# An antibody Fv against a Glomeraceae LAGLIDADG endonuclease

The starting design is a 227-residue antibody Fv, modelled against a largely β-stranded surface of a LAGLIDADG endonuclease from Glomeraceae. The target sequence may represent a single domain of that protein.

Target: MKSPNPQLALSPIQREILVGGLLGDLAIYRAKATHNARLYVQQGAVHKEYLNHLYSVFQNLCSSEPKWSFSLNKRNNRTYETLRFNSRSLPCFNYYREVFYPDFFRST

Starting design: VH: QVQLKESGPGLVAPSQSLSITCTVSGLSSTSNHDNWVRQPPGKGLEWLGMINREGDTYYNSTLKSRLSISKDNSKSQIFLKMNSLQTIDDARYYCVRPDGGYGDFAYWGQGTLVTVSA VL: QAVVTQESALTTSPGETVTLTCRSSTGAITEFDHANWVQEKPDHLFTGLIGATSNRLPGVPARFSGSLIGDKAALTITGAQTEDEAIYFCALDTFSDDVFGGGTKLTVL

Predicted starting complex, target first:
């Protein structure tokens, strides 16, 4: 069982990369308004060096290493190989969920 | 049409190693992303691990220290090795391949029964 | 590792719509968790039905569909048939391990 992490905060470099990446490569998701948000990171497997770099930046906020997975391109129903990881659910991501996804309460 | 067939030892003594071979044949017999799954008698399924096209492996975290997955693309074979078997490892062992893509459990072999007994 | 929970058994009749569910111990199942569905028939005949939560695999009858319903993944059989009597497993492709549920025995009477 993992200990509580209420005091984990984003470092300056983590914050900078998070803000830049939420415009493209990164996602923040929160299952319910009462839960802490978490970071999701996925890249095509051909970009594994970049994915591994992102993991090295955020790894202290994660419980597991990057995992092989897939994504489905629904236009042609073809899958492609990806690498992905997520963070723990942590309060430090909540602000970024609210700022970058302002309509999420309306869409639930 | 893809066909998978597992070949294993049947009976294994306690504390010994298990080696199972999966042979892939048919329409899509080239190297792909393959899984190993087991089903203990009368119980549900347990994912053991996978090997992708590039040869990278990912293992069930609770079994990782005892597992090794490898392949031989020239023979269209995937291999499972498991060390330190005990009676809790009694199961039918399956290799499983996705449908041309990655991540699903489309195609299964018939499975091979492994029993751990003295 | 997550525990994936399914109904142990369900009974339906030919022509009825039945929904099987799949729940994770770690919280809601989301689009990031990639739910898969597998059918087991006697004797140890396994066939994939659904990948990527809603993608029906080749050769699978159209009456089978996958979705997210609330916090769960779901397999719906619209117009169940007697040959659909089987055990159905869900599997979650999470960010750590792939985890199978305990399976649902579907009886069609």
């Amino acid at each position: 069982m993992k200990s509580p992490n209420p005091q984990l905060a984003l470092s300056p470099i983590q914050r900078e990369i998070l803000v830049g990446g939420l415009l493209g490569d990164l996602a923040i998701y929160r299952a319910k308004a009462t839960h802490n948000a978490r970071l999701y990171v996925q890249q095509g497997a051909v970009h594994k060096e970049y994915l591994n770099h992102l993991y090295s930046v955020f790894q202290n906020l994660c419980s597991s290493e990057p995992k092989w997975s897939f994504s489905l391109n629904k236009r042609n129903n073809r899958t492609y190989e990806t690498l992905r990881f997520n963070s723990r659910s942590l309060p430090c991501f909540n602000y970024y969920r609210e700022v970058f996804y302002p309509d999420f309460f309306r869409s639930t | 049409q893809v066909q998978l067939k597992e070949s294993g030892p049947g009976l294994v003594a306690p504390s010994q190693s298990l080696s199972i071979t999966c042979t892939v044949s048919g329409l899509s017999s080239t190297s792909n992303h393959d899984n190993w799954v087991r089903q203990p008698p009368g119980k549900g399924l347990e994912w053991l691990g996978m090997i992708n096209r590039e040869g990278d492996t990912y293992y069930n975290s609770t079994l990782k220290s005892r597992l090794s997955i490898s392949k031989d693309n020239s023979k269209s074979q995937i291999f499972l090795k498991m060390n330190s078997l005990q009676t809790i490892d009694d199961a039918r062992y399956y290799c499983v391949r996705p449908d041309g893509g990655y991540g699903d459990f489309a195609y299964w072999g018939q499975g091979t029964l492994v029993t751990v007994s003295a | 590792q997550a525990v994936v929970t399914q109904e142990s058994a369900l009974t339906t009749s030919p022509g009825e719509t039945v929904t099987l569910t799949c729940r994770s111990s770690t919280g809601a199942i989301t689009e990031f968790d990639h739910a898969n569905w597998v059918q087991e028939k006697p004797d140890h005949l396994f066939t994939g039905l659904i990948g990527a939560t809603s993608n029906r695999l080749p050769g699978v009858p159209a009456r089978f569909s996958g979705s997210l319903i609330g916090d769960k993944a779901a397999l719906t059989i619209t117009g169940a048939q007697t040959e659909d009597e089987a055990i159905y497993f869900c599997a979650l492709d999470t960010f750590s391990d792939d985890v199978f549920g305990g399976g649902t025995k579907l009886t069609v009477l």

Numbering is sequential along each chain, not by an antibody scheme. Binder residues are marked VH or VL, and unmarked residues belong to the target.

VH His33, VH Met50, VH Asn52 and VH Tyr58 gather around target Trp68, while VH Tyr102 rests on Thr79. In CDR-L1, VL Thr30 meets Tyr29, and VL Phe32 lies against Tyr29 and Tyr40. In CDR-L3, VL Phe95 occupies a patch formed by Tyr40, Arg84, Phe85 and Asn86. Nearby, VL Asp93 forms salt bridges with Lys67 and Arg84, and VL Asp98 also pairs with Lys67.

All structures and outcomes here come from computation, and none has been measured in an experiment. Each variant is built from and compared with the parent sequence, meaning the best design up to that point.

## 1. VL F95T

Against the target, VL F95T makes for a far worse predicted binder. The phenyl ring spans Tyr40, Arg84, Phe85 and Asn86, and the residue's backbone hydrogen-bonds to Ser64. With threonine, the Fv can no longer be placed reliably on the target. A small, polar side chain probably cannot cover so broad a patch. VL Phe95 stays.

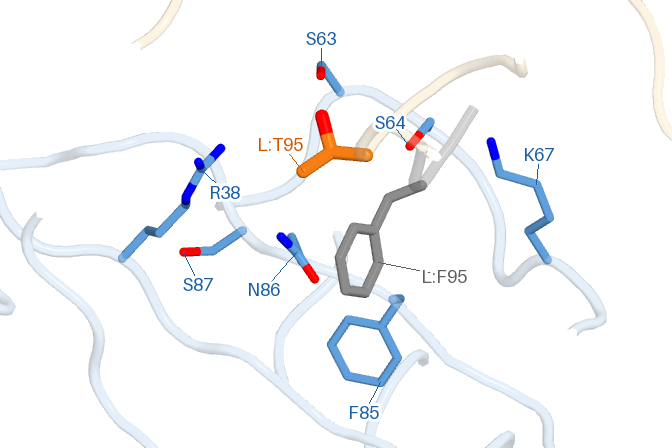
VL F95T is shown near Lys67, Phe85 and Asn86, with the old side chain gray, the new one orange and target residues blue. The close-ups each come from a single predicted structure, whose polar contacts are dashed; a bond that most other predictions lack is treated as absent in the text.

## 2. VH Y102I + VL F95L

In the VH Y102I + VL F95L variant, predicted recognition of the target is much poorer. Aliphatic side chains replace both the CDR-H3 ring on Thr79 and the CDR-L3 ring on the Tyr40 patch. No dependable model of the complex results, and this variant alone cannot divide the loss between the substitutions. Neither is kept.

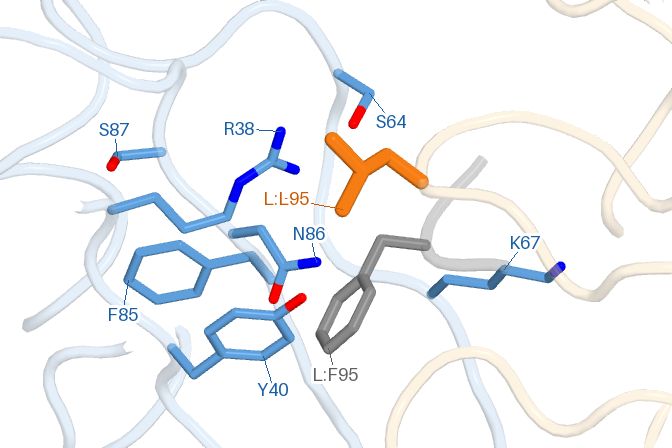
VL F95L is shown with target residues including Tyr40, Ser64, Phe85 and Asn86.

## 3. VL F95L

For this binder, VL F95L alone greatly hinders predicted binding. The parent's fit against Tyr40, Arg84, Phe85 and Asn86 gives way to an uncertain placement, even with VH Tyr102 present. Leucine is hydrophobic but lacks a flat aromatic face, which suggests that the patch needs shape as well as nonpolar surface. The parent sequence stands.

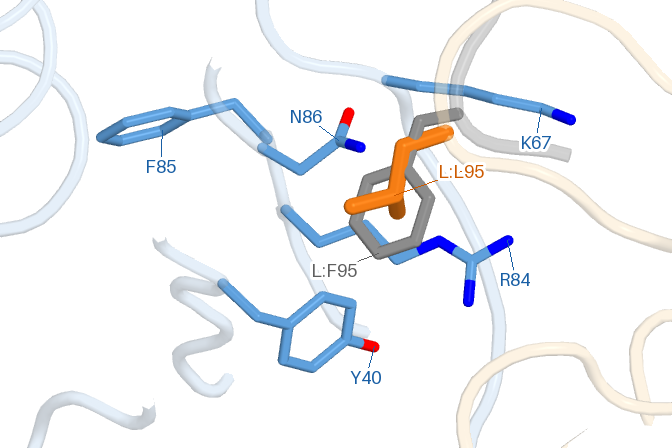
VL F95L is shown with target Tyr40, Lys67, Arg84, Phe85 and Asn86.

## 4. VL D97W

Relative to the parent sequence, what VL D97W does to computed binding is reduce it. Aspartate only grazes Lys67, and tryptophan does no more, so the contacts do not explain the decline. Losing a negative charge near a lysine may contribute. VL Asp97 is retained.

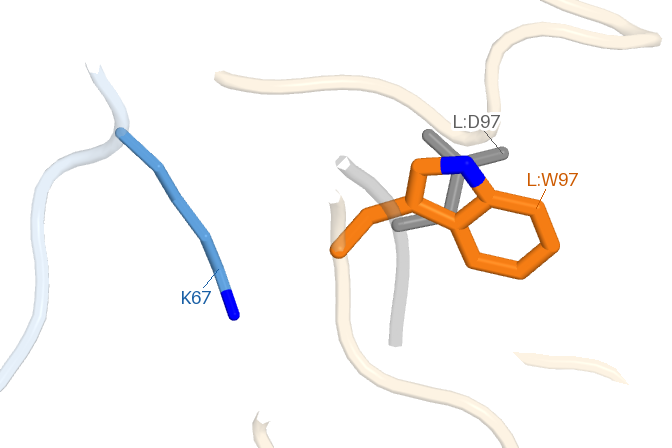
VL D97W is shown beside target Lys67.

## 5. VH D104P

The sequence containing VH D104P is predicted to bind the target more tightly. The aspartate in CDR-H3 has no persistent target partner, whereas proline rests against Phe70. VH Pro98 also reaches Phe70, VL Phe32 extends to Ala27, and VL Glu31 gains a salt bridge to Lys74, although VL Asp71 loses its bridge to Lys32.

A nonpolar side chain is plausibly a better neighbour for a phenyl ring than a carboxylate, which is costly to remove from water. This variant becomes the parent sequence.

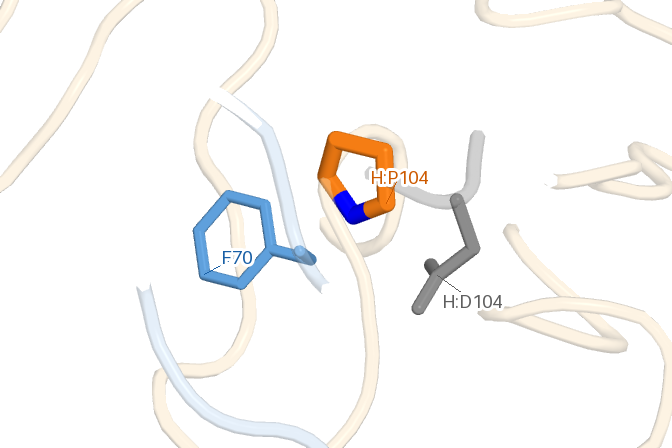
VH D104P is shown beside target Phe70.

## 6. VH R53Y + VL F95R

In the VH R53Y + VL F95R variant, modelled recognition is far poorer than in the parent sequence. Tyrosine removes the charge with which VH Arg53 pairs with Glu81. Arginine replaces the ring of VL Phe95 with a cation, at a site bordered by Arg84. The complex is too uncertain for new contacts to be read. The earlier losses at VL position 95 make that substitution a likely cause, but neither is isolated here. Both are discarded.

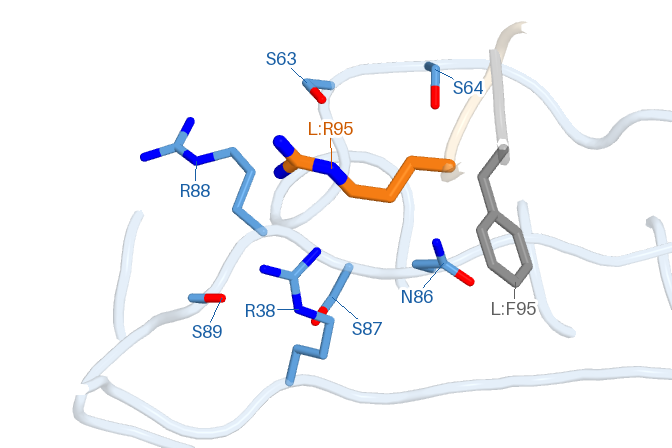
VL F95R is shown with target residues including Arg38, Ser64, Asn86 and Arg88.

## 7. VL F32G

Against the target, VL F32G is expected to make for a worse binder. Glycine preserves the backbone hydrogen bond to Arg84 but has no side chain to cover Ala27, Tyr29 and Tyr40. Packing also disappears between VH Pro104 and Phe70, VL Thr30 and Tyr29, and VL His34 and Arg84. The ring thus seems to help seat other parts of the interface, and it stays.

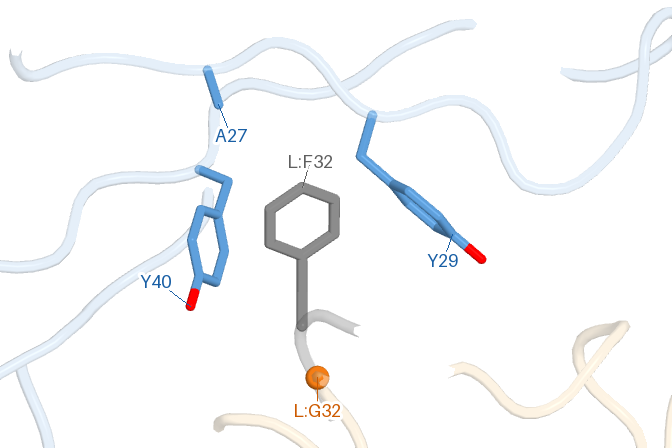
VL F32G is shown with target Ala27, Tyr29 and Tyr40.

## 8. VL D98T

In the VL D98T variant, computed recognition of the target is poorer. The salt bridge to Lys67 becomes a hydrogen bond from a neutral residue. VL Asp93 also loses its salt bridge to Arg84, and VL Phe32 leaves Ala27. Polarity alone appears not to replace negative charge at this basic site, and the aspartate is kept.

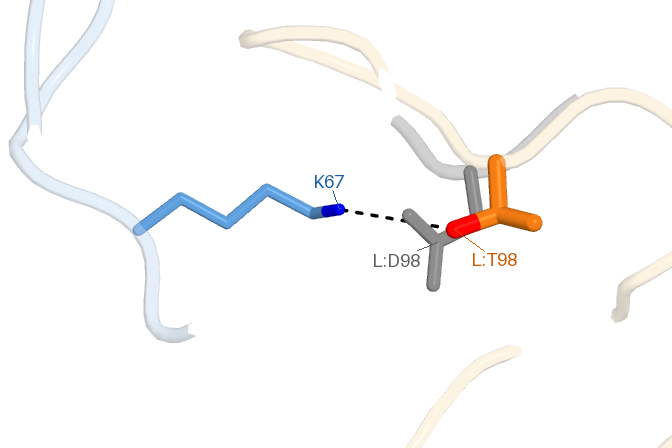
VL D98T is shown beside target Lys67.

## 9. VH P104M + VL A28P

For this binder, VH P104M + VL A28P helps predicted binding. At VH position 104, proline's contact with Phe70 is exchanged for methionine's contact with Trp68. In CDR-L1, the new proline meets Ala31 where alanine has no lasting contact, while VL Phe32 loses touch with Ala27.

Methionine's flexible thioether generally suits aromatic surfaces, and proline can stiffen a loop while adding nonpolar area. Either or both could account for the gain, and both enter the parent sequence.

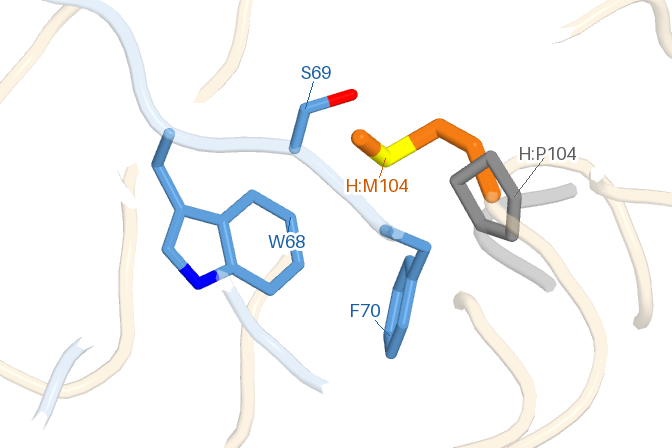
VH P104M is shown with target Trp68, Ser69 and Phe70.

## 10. VL F32G

Relative to the updated parent sequence, VL F32G again reduces predicted binding. The backbone bond to Arg84 survives, but packing against Tyr29 and Tyr40 is gone. VL His34 disengages from Arg84, and VH Gly101 loses its main-chain hydrogen bond with Thr79. A loss in both backgrounds strengthens the inference that this ring supports the wider interface. VL Phe32 remains.

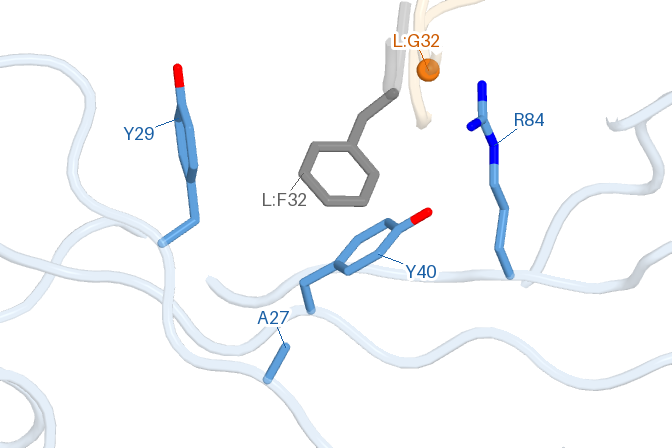
VL F32G is shown with target Ala27, Tyr29, Tyr40 and Arg84.

## 11. VL N55I

The sequence containing VL N55I is modelled as binding with about the same tightness. Asparagine in CDR-L2 hydrogen-bonds to Thr79, whereas isoleucine lies against Leu72 and Asn77. VH Tyr102 also gains contact with Arg78. The added packing may simply offset the lost polar bond, and the substitution is not carried forward.

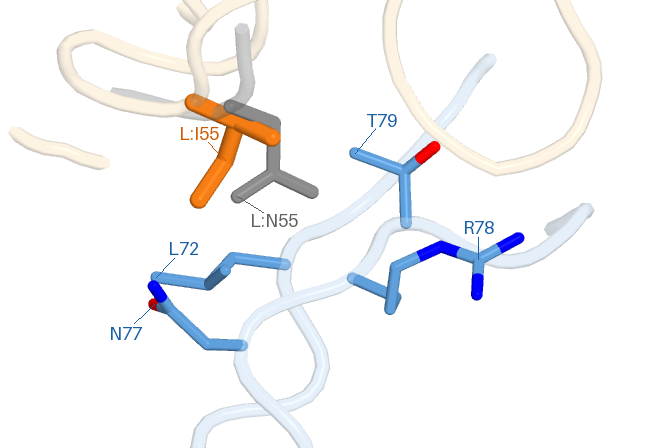
VL N55I is shown with target Leu72, Asn77, Arg78 and Thr79.

## 12. VH G101P + VL F95I

In the VH G101P + VL F95I variant, predicted recognition is much poorer than in the parent sequence. VH Gly101 bonds to the main chain of Thr79, but proline, which lacks an amide hydrogen and restricts backbone shape, scarcely reaches that residue. Isoleucine still contacts Tyr40, Arg84, Phe85 and Asn86, though without the backbone bond to Ser64. The salt bridge from VH Glu54 to Lys48 is lost, as is the contact of VL Phe32 with Tyr29.

A disturbed CDR-H3 backbone, a poorer fit by isoleucine, or both could be responsible. Neither substitution is kept.

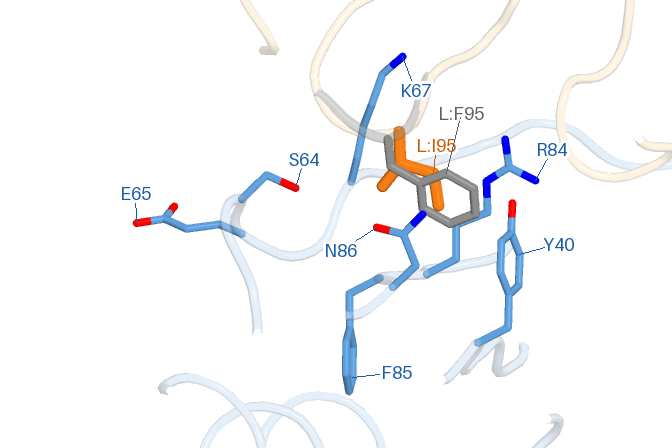
VL F95I is shown with target residues including Tyr40, Ser64, Arg84, Phe85 and Asn86.

## 13. VH N52G

Against the target, VH N52G makes for a better predicted binder. Although VH Asn52 touches Trp68 in the starting design, it has no consistent target contact in the current parent, and glycine has none either. The changes lie elsewhere: VH Asp56 gains a hydrogen bond to Trp68, VH His33 reaches Phe70, and VH Met104 moves from Trp68 to Phe70. VL Phe95 gives up its backbone bond to Ser64.

The benefit is probably indirect, with extra room or flexibility in CDR-H2 letting neighbouring residues settle around the target's rings. This variant becomes the parent sequence.

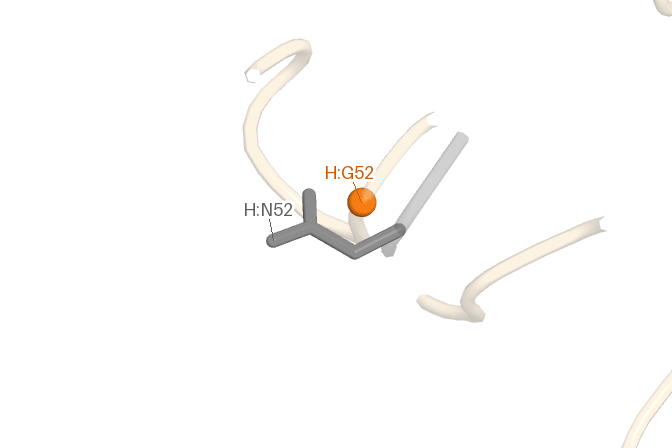
VH N52G is shown with no target residue close enough to be drawn.

## 14. VL S96R

In the VL S96R variant, computed recognition is essentially unchanged. Serine only brushes Ser64 and Lys67, while arginine lies against Ser64 and hydrogen-bonds to the backbone of Ser63. The cost of ordering a long, positive side chain near a basic surface may cancel those gains. VL Ser96 stays.

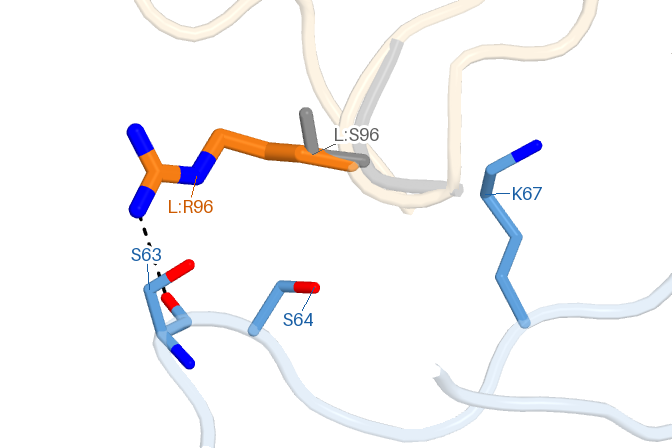
VL S96R is shown with target Ser63, Ser64 and Lys67.

## 15. VL S54F

For this binder, VL S54F is predicted to be roughly binding-neutral. Phenylalanine turns serine's glancing approach to Leu72 into a packing contact, but VL His34 no longer rests on Phe70. The gain and loss may balance, and the parent sequence is retained.

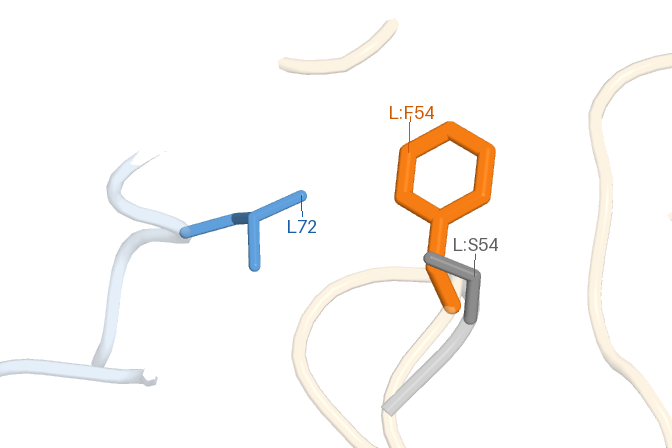
VL S54F is shown beside target Leu72.

## The final design and the target's preferences

The best design is variant 13, whose predicted binding is far better than that of the starting design. It carries VH N52G + VH D104M + VL A28P, with the methionine reached by way of proline.

Final design: VH: QVQLKESGPGLVAPSQSLSITCTVSGLSSTSNHDNWVRQPPGKGLEWLGMIGREGDTYYNSTLKSRLSISKDNSKSQIFLKMNSLQTIDDARYYCVRPDGGYGMFAYWGQGTLVTVSA VL: QAVVTQESALTTSPGETVTLTCRSSTGPITEFDHANWVQEKPDHLFTGLIGATSNRLPGVPARFSGSLIGDKAALTITGAQTEDEAIYFCALDTFSDDVFGGGTKLTVL

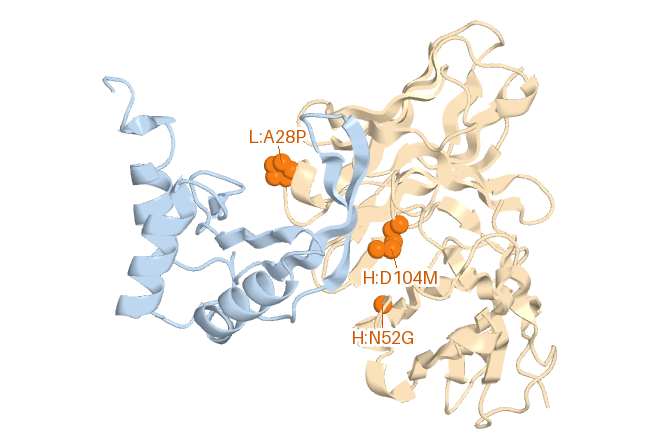
The whole final complex is shown with the target pale blue, the binder pale orange and the side chains that differ from the start as orange spheres.

The final interface is modelled with confidence. On the VL side, the predictions favor phenylalanine at VL position 95, against Tyr40, Arg84, Phe85 and Asn86, and favor keeping VL Phe32 beside Tyr40. They also favor negative charge facing Lys67, as supplied by VL Asp98. VL Asp93 and VL His34 engage Ser69 and Arg84, although neither is tested by substitution.

On the VH side, the predictions favor nonpolar contact with Trp68 and Phe70. VH His33, VH Met50, VH Tyr58 and VH Pro98 line these rings, joined by a nonpolar residue at VH position 104, and glycine at VH position 52 appears to help them fit. VH Gly101 bonding to Thr79, VH Arg53 pairing with Glu81 and VL Pro28 touching Ala31 are reasonable features to preserve, though their individual contributions are unresolved.

The predictions argue against threonine or even leucine at VL position 95, glycine at VL position 32, tryptophan at VL position 97 and loss of the charge at VL position 98. Extra packing on Leu72 or Ser64 brings no clear computed benefit in the variants tried. The favored binder keeps its aromatic anchors and complementary charges while fitting closely around Trp68 and Phe70.